Client: How does a binder grip a surface where aromatic and aliphatic side chains lie among charges and amides? It has to cover the greasy parts without leaving polar groups short of partners. My target is a DUF3168 domain-containing protein, and I start from a 65-residue minibinder.

Target: MWVTAEPLLYYKVINNLVQNPITDRLVGGRVFDCVQKDVAYPYIVVGESNVTESERSPGMRETIGITFHVYSQYENGAEARELLKYLNYACRQHLEFRDYEIDWIKKDNSQVFTDIDQFTKHGVLRLLYRVRHKTLQEGV

Starting binder: RRRRRQLSRRAERLLEEAADEMMAAGSGQEVFRIALRYARRLQEEDPGMSRGEAYADLMDALEDR

The two are predicted to dock like this:
Amino acid sequence: MWVTAEPLLYYKVINNLVQNPITDRLVGGRVFDCVQKDVAYPYIVVGESNVTESERSPGMRETIGITFHVYSQYENGAEARELLKYLNYACRQHLEFRDYEIDWIKKDNSQVFTDIDQFTKHGVLRLLYRVRHKTLQEGV
Amino acid sequence: RRRRRQLSRRAERLLEEAADEMMAAGSGQEVFRIALRYARRLQEEDPGMSRGEAYADLMDALEDR
Repeated sequence: MWVTAEPLLYYKVINNLVQNPITDRLVGGRVFDCVQKDVAYPYIVVGESNVTESERSPGMRETIGITFHVYSQYENGAEARELLKYLNYACRQHLEFRDYEIDWIKKDNSQVFTDIDQFTKHGVLRLLYRVRHKTLQEGV
Repeated sequence: RRRRRQLSRRAERLLEEAADEMMAAGSGQEVFRIALRYARRLQEEDPGMSRGEAYADLMDALEDR
């Protein structure tokens, strides 16, 4: 039985975001687990993730998807697009693990749209992480 | 490699509690939710600590398990 890398990957991505001073400059450290009320714009939400165990290949592999959201009230979509571009870069950096290795990372999709309130710009980015397990659950 | 700062006894207990909860979590979203809650408590214990420093301490505690 193996343990998915998803929990550790998820938190490491968030930690790397928060440690990056550009995140502080862009959103004032406003990185959350859900949509917020009564907080300043812009802000980032790290949303749902999923794990797909697939392809019976040597050294157990899984694909982990993480969805990121940005919320902006700039007059147009430029700020949200800038934030998505930043996330697409920053969420790929510094991903070293004791028990796992990242084979590849790719953007699955991204888009910006205006929310129902007609003022909030909502950006969505989904990244896919292909993770290989270095060992099959040693120390059982 | 981040150098660990000197922490109060209460802050160290908070990090241990957080690591235990995060190890028991079933998903990354649950881990992050736990980390958010403990980061706020750590900052209350040490007002000079940034949110980023709290997350780094929590990450180190989790990885040390």

Consultant: The site spans helix, strand and loop residues. Every structure and binding change here is a computational prediction, not an observation. Each variant is made from the best design so far, the reference, and compared with it.

Client: How does F32R/M59R in the binder change affinity for the target?

Consultant: It probably lowers it greatly. Binder F32, on helix 2, nestles among target Y10, I14, V31, F32, D33 and V46, while M59, on helix 3, lies against target Y11, K12 and N15. With both arginines, no reliable binding geometry emerges. Burying two charges is a plausible cause, though neither substitution can be singled out.

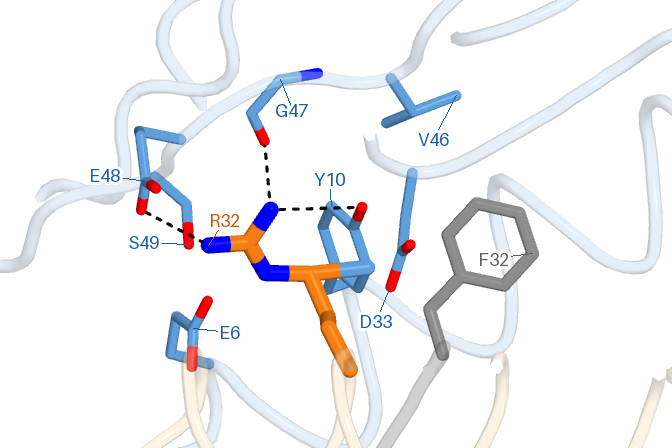
Binder F32R, with the old side chain gray, the new one orange, and target residues including Y10, D33 and V46 blue. Here and below, any dashes link polar atoms that lie close in one sampled model; only those that persist from model to model count as bonds in the text.

Client: Where does Q29E/Y55Q stand relative to the reference?

Consultant: Far behind in predicted binding. Binder Q29, on helix 2, touches target Y10, G47 and E48 and hydrogen-bonds to the G47 backbone. Binder Y55, on helix 3, covers target Y11 and V18. The variant cannot be placed with confidence, perhaps because it combines a lost ring with a negative charge near target E48.

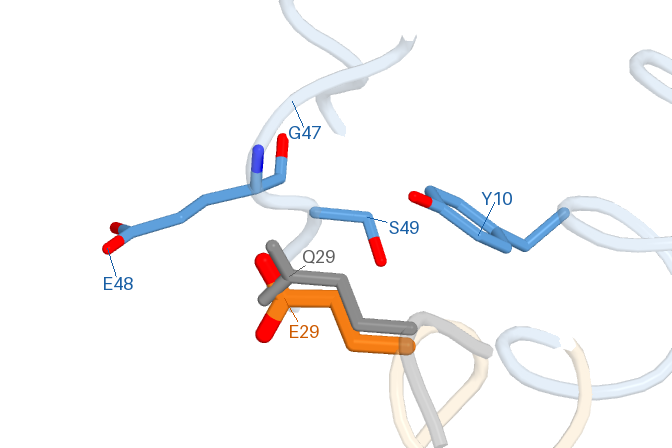
Binder Q29E with target Y10, G47, E48 and S49.

Client: Would A35V disrupt binding?

Consultant: No, modelled binding looks undisturbed, and the reference stays. Either side chain reaches from helix 2 to target Y11. Nearby gains and losses may cancel: binder M22 picks up target Y11, for instance, while binder Y55 trades its packing there for target I14.

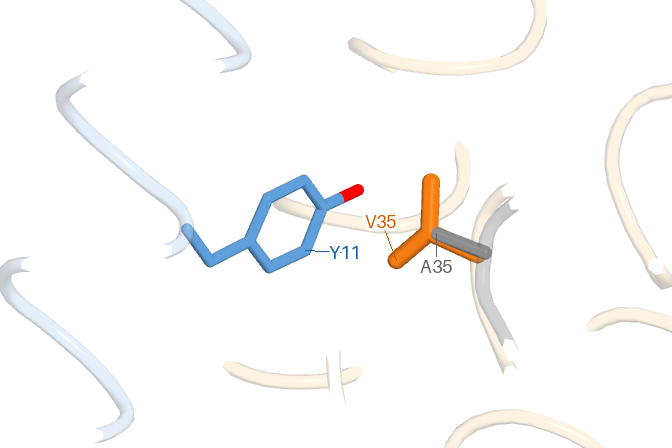
Binder A35V with target Y11.

Client: Tell me whether F32V gains or loses affinity.

Consultant: It is predicted to lose a great deal. Phenylalanine spans the patch around target Y10 and I14, whereas valine yields no dependable complex. Hydrophobicity alone seems insufficient here, and the ring's reach and broad face probably matter.

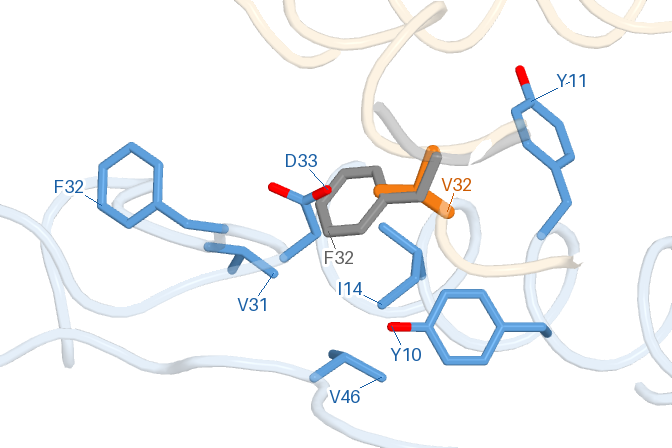
Binder F32V with target residues including Y10, I14, F32 and D33.

Client: What does M59L do to affinity?

Consultant: It probably raises it, and this variant becomes the reference. Leucine keeps methionine's contacts with target Y11, K12 and N15, and may fill the space with less flexibility to surrender. Elsewhere, binder M23 and A25 gain backbone hydrogen bonds with target W2, although binder F32 loses target V46.

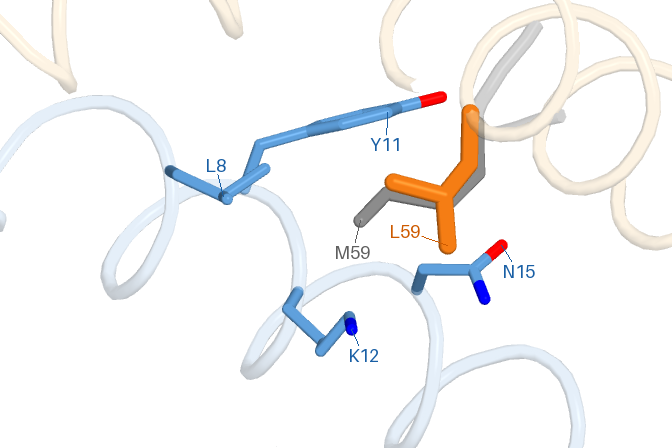
Binder M59L with target L8, Y11, K12 and N15.

Client: Where does Y55F stand against the reference?

Consultant: Ahead in computed binding, so it is carried forward. Phenylalanine retains the backbone hydrogen bond to target Y11 and the packing against Y11 and V18, and adds target I14. Shedding the hydroxyl plausibly lets the ring settle into nonpolar surroundings.

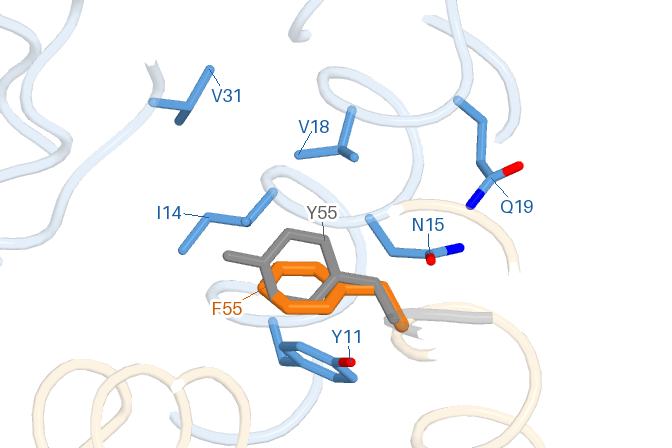
Binder Y55F with target residues including Y11, I14 and V18.

Client: Would L62I/E63R disrupt binding?

Consultant: Yes, binding is expected to weaken. Binder residue 62 only grazes the target in either form. Binder E63 makes a salt bridge with target K12, but arginine finds no lasting partner, and binder L59 also slips off that lysine. The lost charge pair is my main suspect, though the two substitutions are not separated.

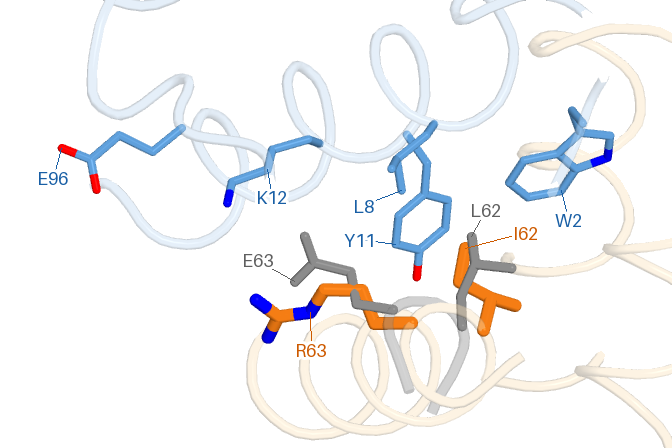
Binder L62I/E63R with target residues including W2, L8, Y11 and K12.

Client: Does R51Y gain or lose affinity?

Consultant: Neither; predicted affinity is about the same, so arginine stays. Neither residue holds a stable target contact from this helix 3 position in this comparison, which may explain the indifference.

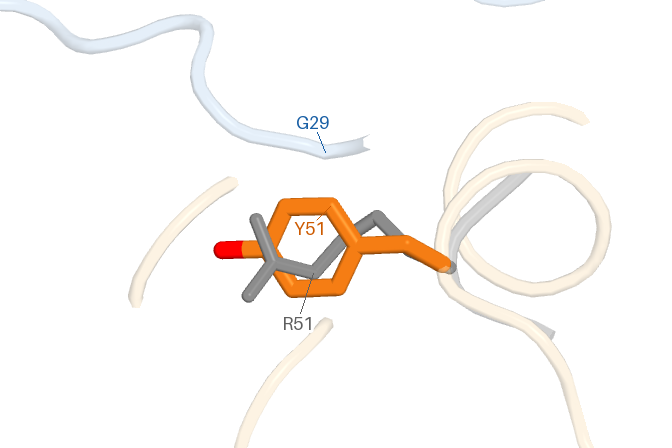
Binder R51Y with target G29.

Client: How does L36Q/G52A change affinity?

Consultant: It probably raises it, and both substitutions join the reference. Binder L36 rests against target D33, while glutamine merely brushes it. Binder A52 keeps glycine's backbone hydrogen bond to target Q19. The contacts do not explain the gain. Alanine may steady helix 3, and glutamine may better suit an acidic neighbour, but neither can take the credit alone.

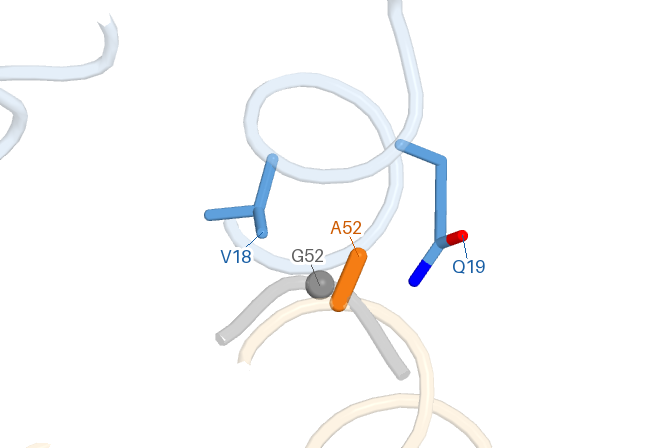
Binder G52A with target V18 and Q19.

Client: How does Q29F compare with the reference?

Consultant: It falls behind in modelled binding. The ring touches more of the target, adding D33 and E48 to Y10 and G47, but forfeits glutamine's hydrogen bond to the G47 backbone. Packing against acidic residues appears to be poor compensation for that bond.

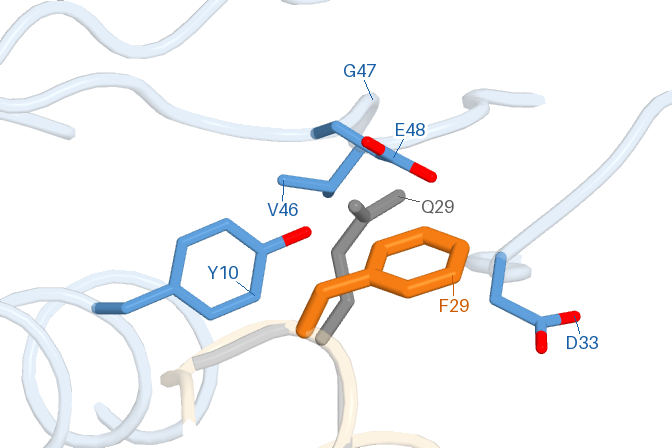
Binder Q29F with target residues including Y10, D33, G47 and E48.

Client: Would L59Q disrupt binding?

Consultant: Yes, the prediction is weaker binding. Glutamine still meets target Y11 and N15 and even hydrogen-bonds to N15. However, it loses the packing against target K12, and binder A56 loses its backbone hydrogen bond to N15. The new bond may just replace another, at the cost of nonpolar contact.

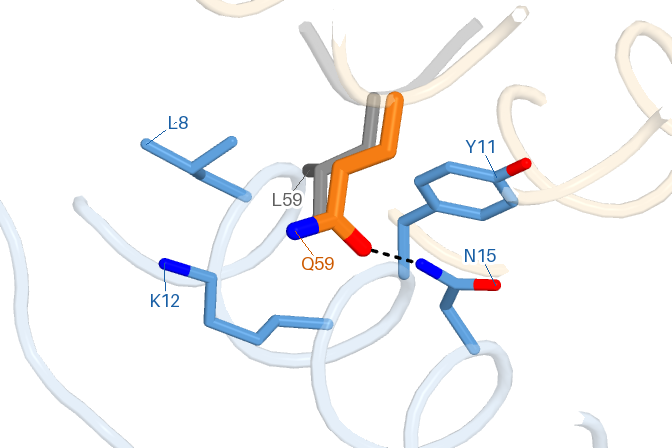
Binder L59Q with target L8, Y11, K12 and N15.

Client: Tell me whether E63S gains or loses affinity.

Consultant: It loses heavily in computed affinity. Serine preserves a backbone hydrogen bond to target R98 but gives up glutamate's salt bridge with target K12 and its contact with L8. Binder F55 also leaves target I14. This single substitution strengthens the case for a negative charge that can reach the lysine.

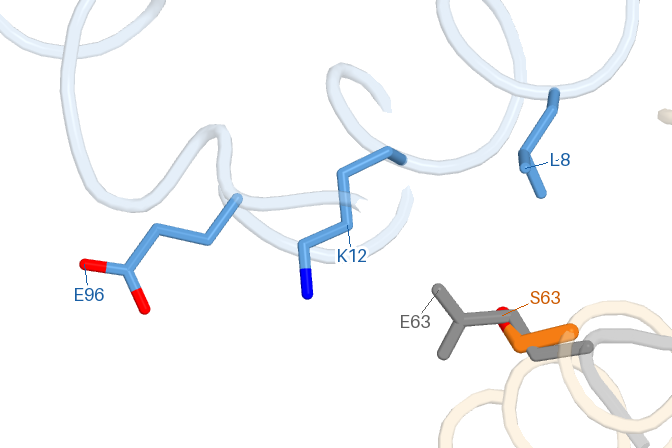
Binder E63S with target L8, K12 and E96.

Client: What does R33S/L59E do to affinity?

Consultant: It probably lowers it sharply. Serine loses binder R33's salt bridge to target D33. Binder E59 swaps leucine's packing against target K12 for a salt bridge and hydrogen-bonds to target N15, while binder A56 loses its bond there. Stripping water from a carboxylate may cost more than those bonds repay, but either substitution could drive the loss.

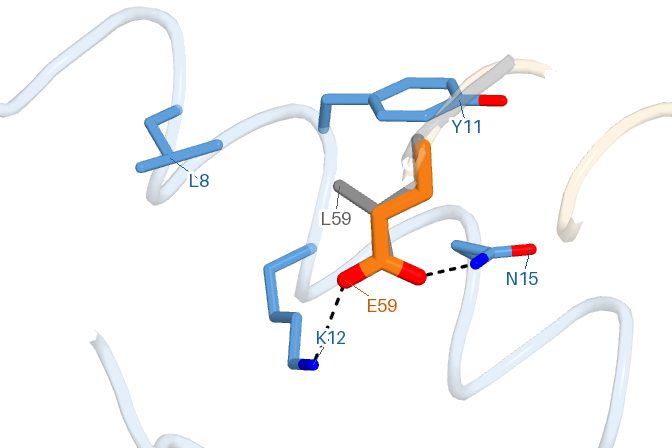
Binder L59E with target L8, Y11, K12 and N15.

Client: Where does L59F stand relative to the reference?

Consultant: Far behind in predicted binding. Phenylalanine keeps target Y11 and N15 but loses K12, and neighbouring binder F55 stops packing against target Y11 and I14. I infer that the ring is too bulky and disturbs the fit one helical turn away.

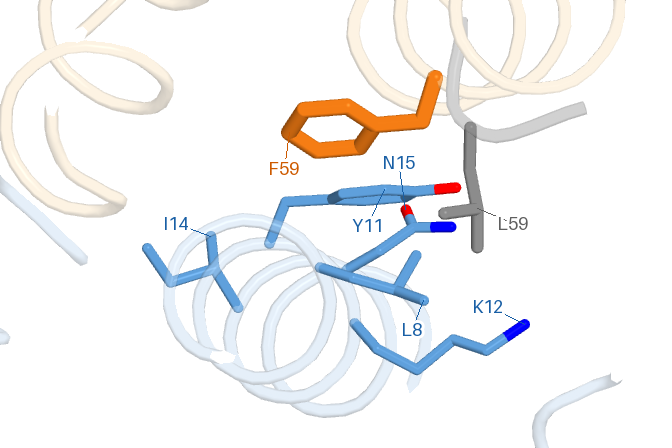
Binder L59F with target residues including Y11, K12, I14 and N15.

Client: Would Q6P/S27T/A35V disrupt binding?

Consultant: No, it is expected to enhance binding, and all three enter the reference. Before and after, binder loop residue 6 has no persistent target contact, loop residue 27 skims target E6 and P7, and residue 35 sits against target Y11. Packing on Y11 shifts, with binder M22 and L62 arriving as F55 and L58 withdraw, and binder L59 gains a backbone hydrogen bond to it. That rearrangement may help, but A35V alone is neutral in the starting binder, and the credit cannot be assigned.

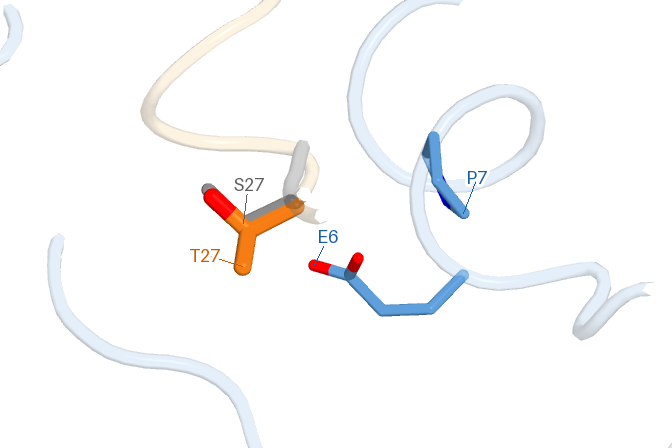
Binder S27T with target E6 and P7.

Client: Does Q29R/R33N/V35M gain or lose affinity?

Consultant: It is predicted to lose a lot. Binder R29 gains a salt bridge with target E48 and a hydrogen bond to the target D33 backbone, but abandons G47. Binder residue 33 makes only glancing contact with D33 either way, and M35, like valine, meets target Y11. Binder F55 loses target I14. The missing G47 bond or crowding by methionine could each contribute.

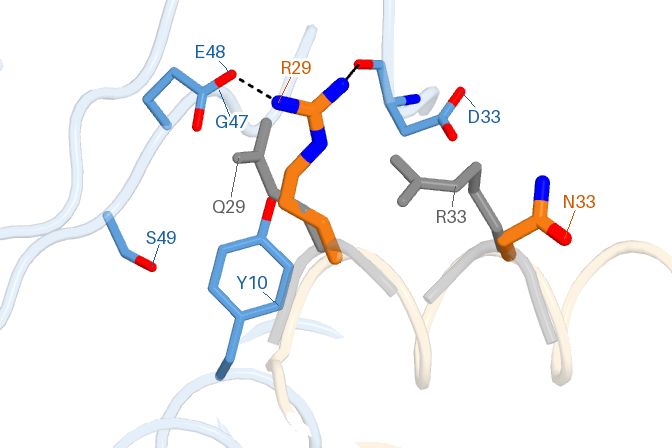
Binder Q29R/R33N with target residues including Y10, D33, G47 and E48.

Client: How does F32W/A52S change affinity?

Consultant: It probably lowers it. Tryptophan keeps target Y10, I14 and D33 and adds Y11 and V18, but loses target F32. Binder S52 hydrogen-bonds to target Q19, as alanine does through the backbone. Meanwhile binder Q29, F55 and L59 lose packing against target G47, I14 and N15, respectively. The larger ring may displace its neighbours, though serine's share is unknown.

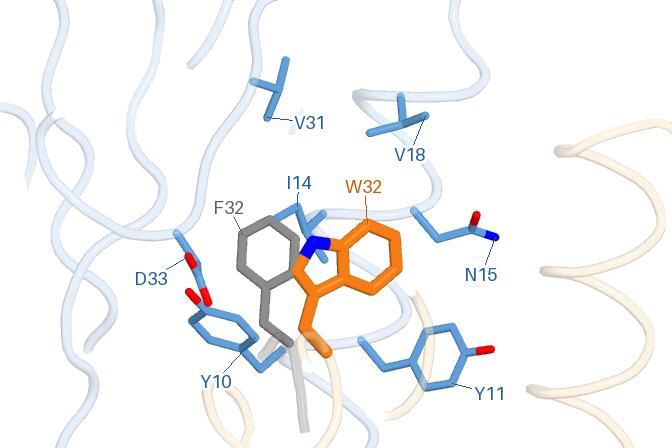
Binder F32W with target residues including Y10, Y11, I14 and V18.

Client: Which design is best overall?

Consultant: The one carrying Q6P/S27T/A35V/L36Q/G52A/Y55F/M59L. Its predicted binding is far better than the starting binder's, and its interface is modelled with confidence.

Final binder: RRRRRPLSRRAERLLEEAADEMMAAGTGQEVFRIVQRYARRLQEEDPGMSRAEAFADLLDALEDR

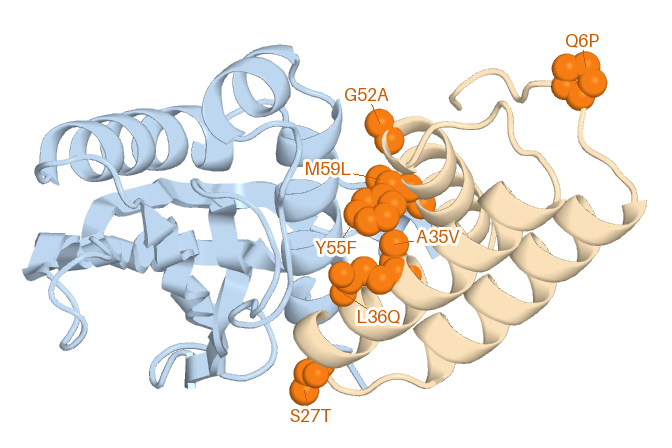
The final complex, with the target pale blue, the binder pale orange, and side chains that differ from the start as orange spheres.

Client: What does this target want from a binder?

Consultant: The predictions favor a closely fitted nonpolar core on binder helices 2 and 3. That means phenylalanine at 32 against target Y10, I14, F32 and D33, phenylalanine at 55 against target I14 and V18, and leucine at 59 against target Y11, K12 and N15. Binder M22, V31, V35 and L62 complete the cover over target Y11.

Around that core, they favor glutamine at binder 29 for the target G47 backbone and glutamate at 63 for target K12. Alanine at 52, beside target Q19, is favored together with glutamine at 36.

They argue against shrinking binder 32, putting a polar or aromatic side chain at 59, or giving up the polar partners at 29 and 63. Enlarging 32 also looks unfavorable, though that rests on a paired substitution. An extra contact or salt bridge is not expected to pay here if it displaces the existing fit.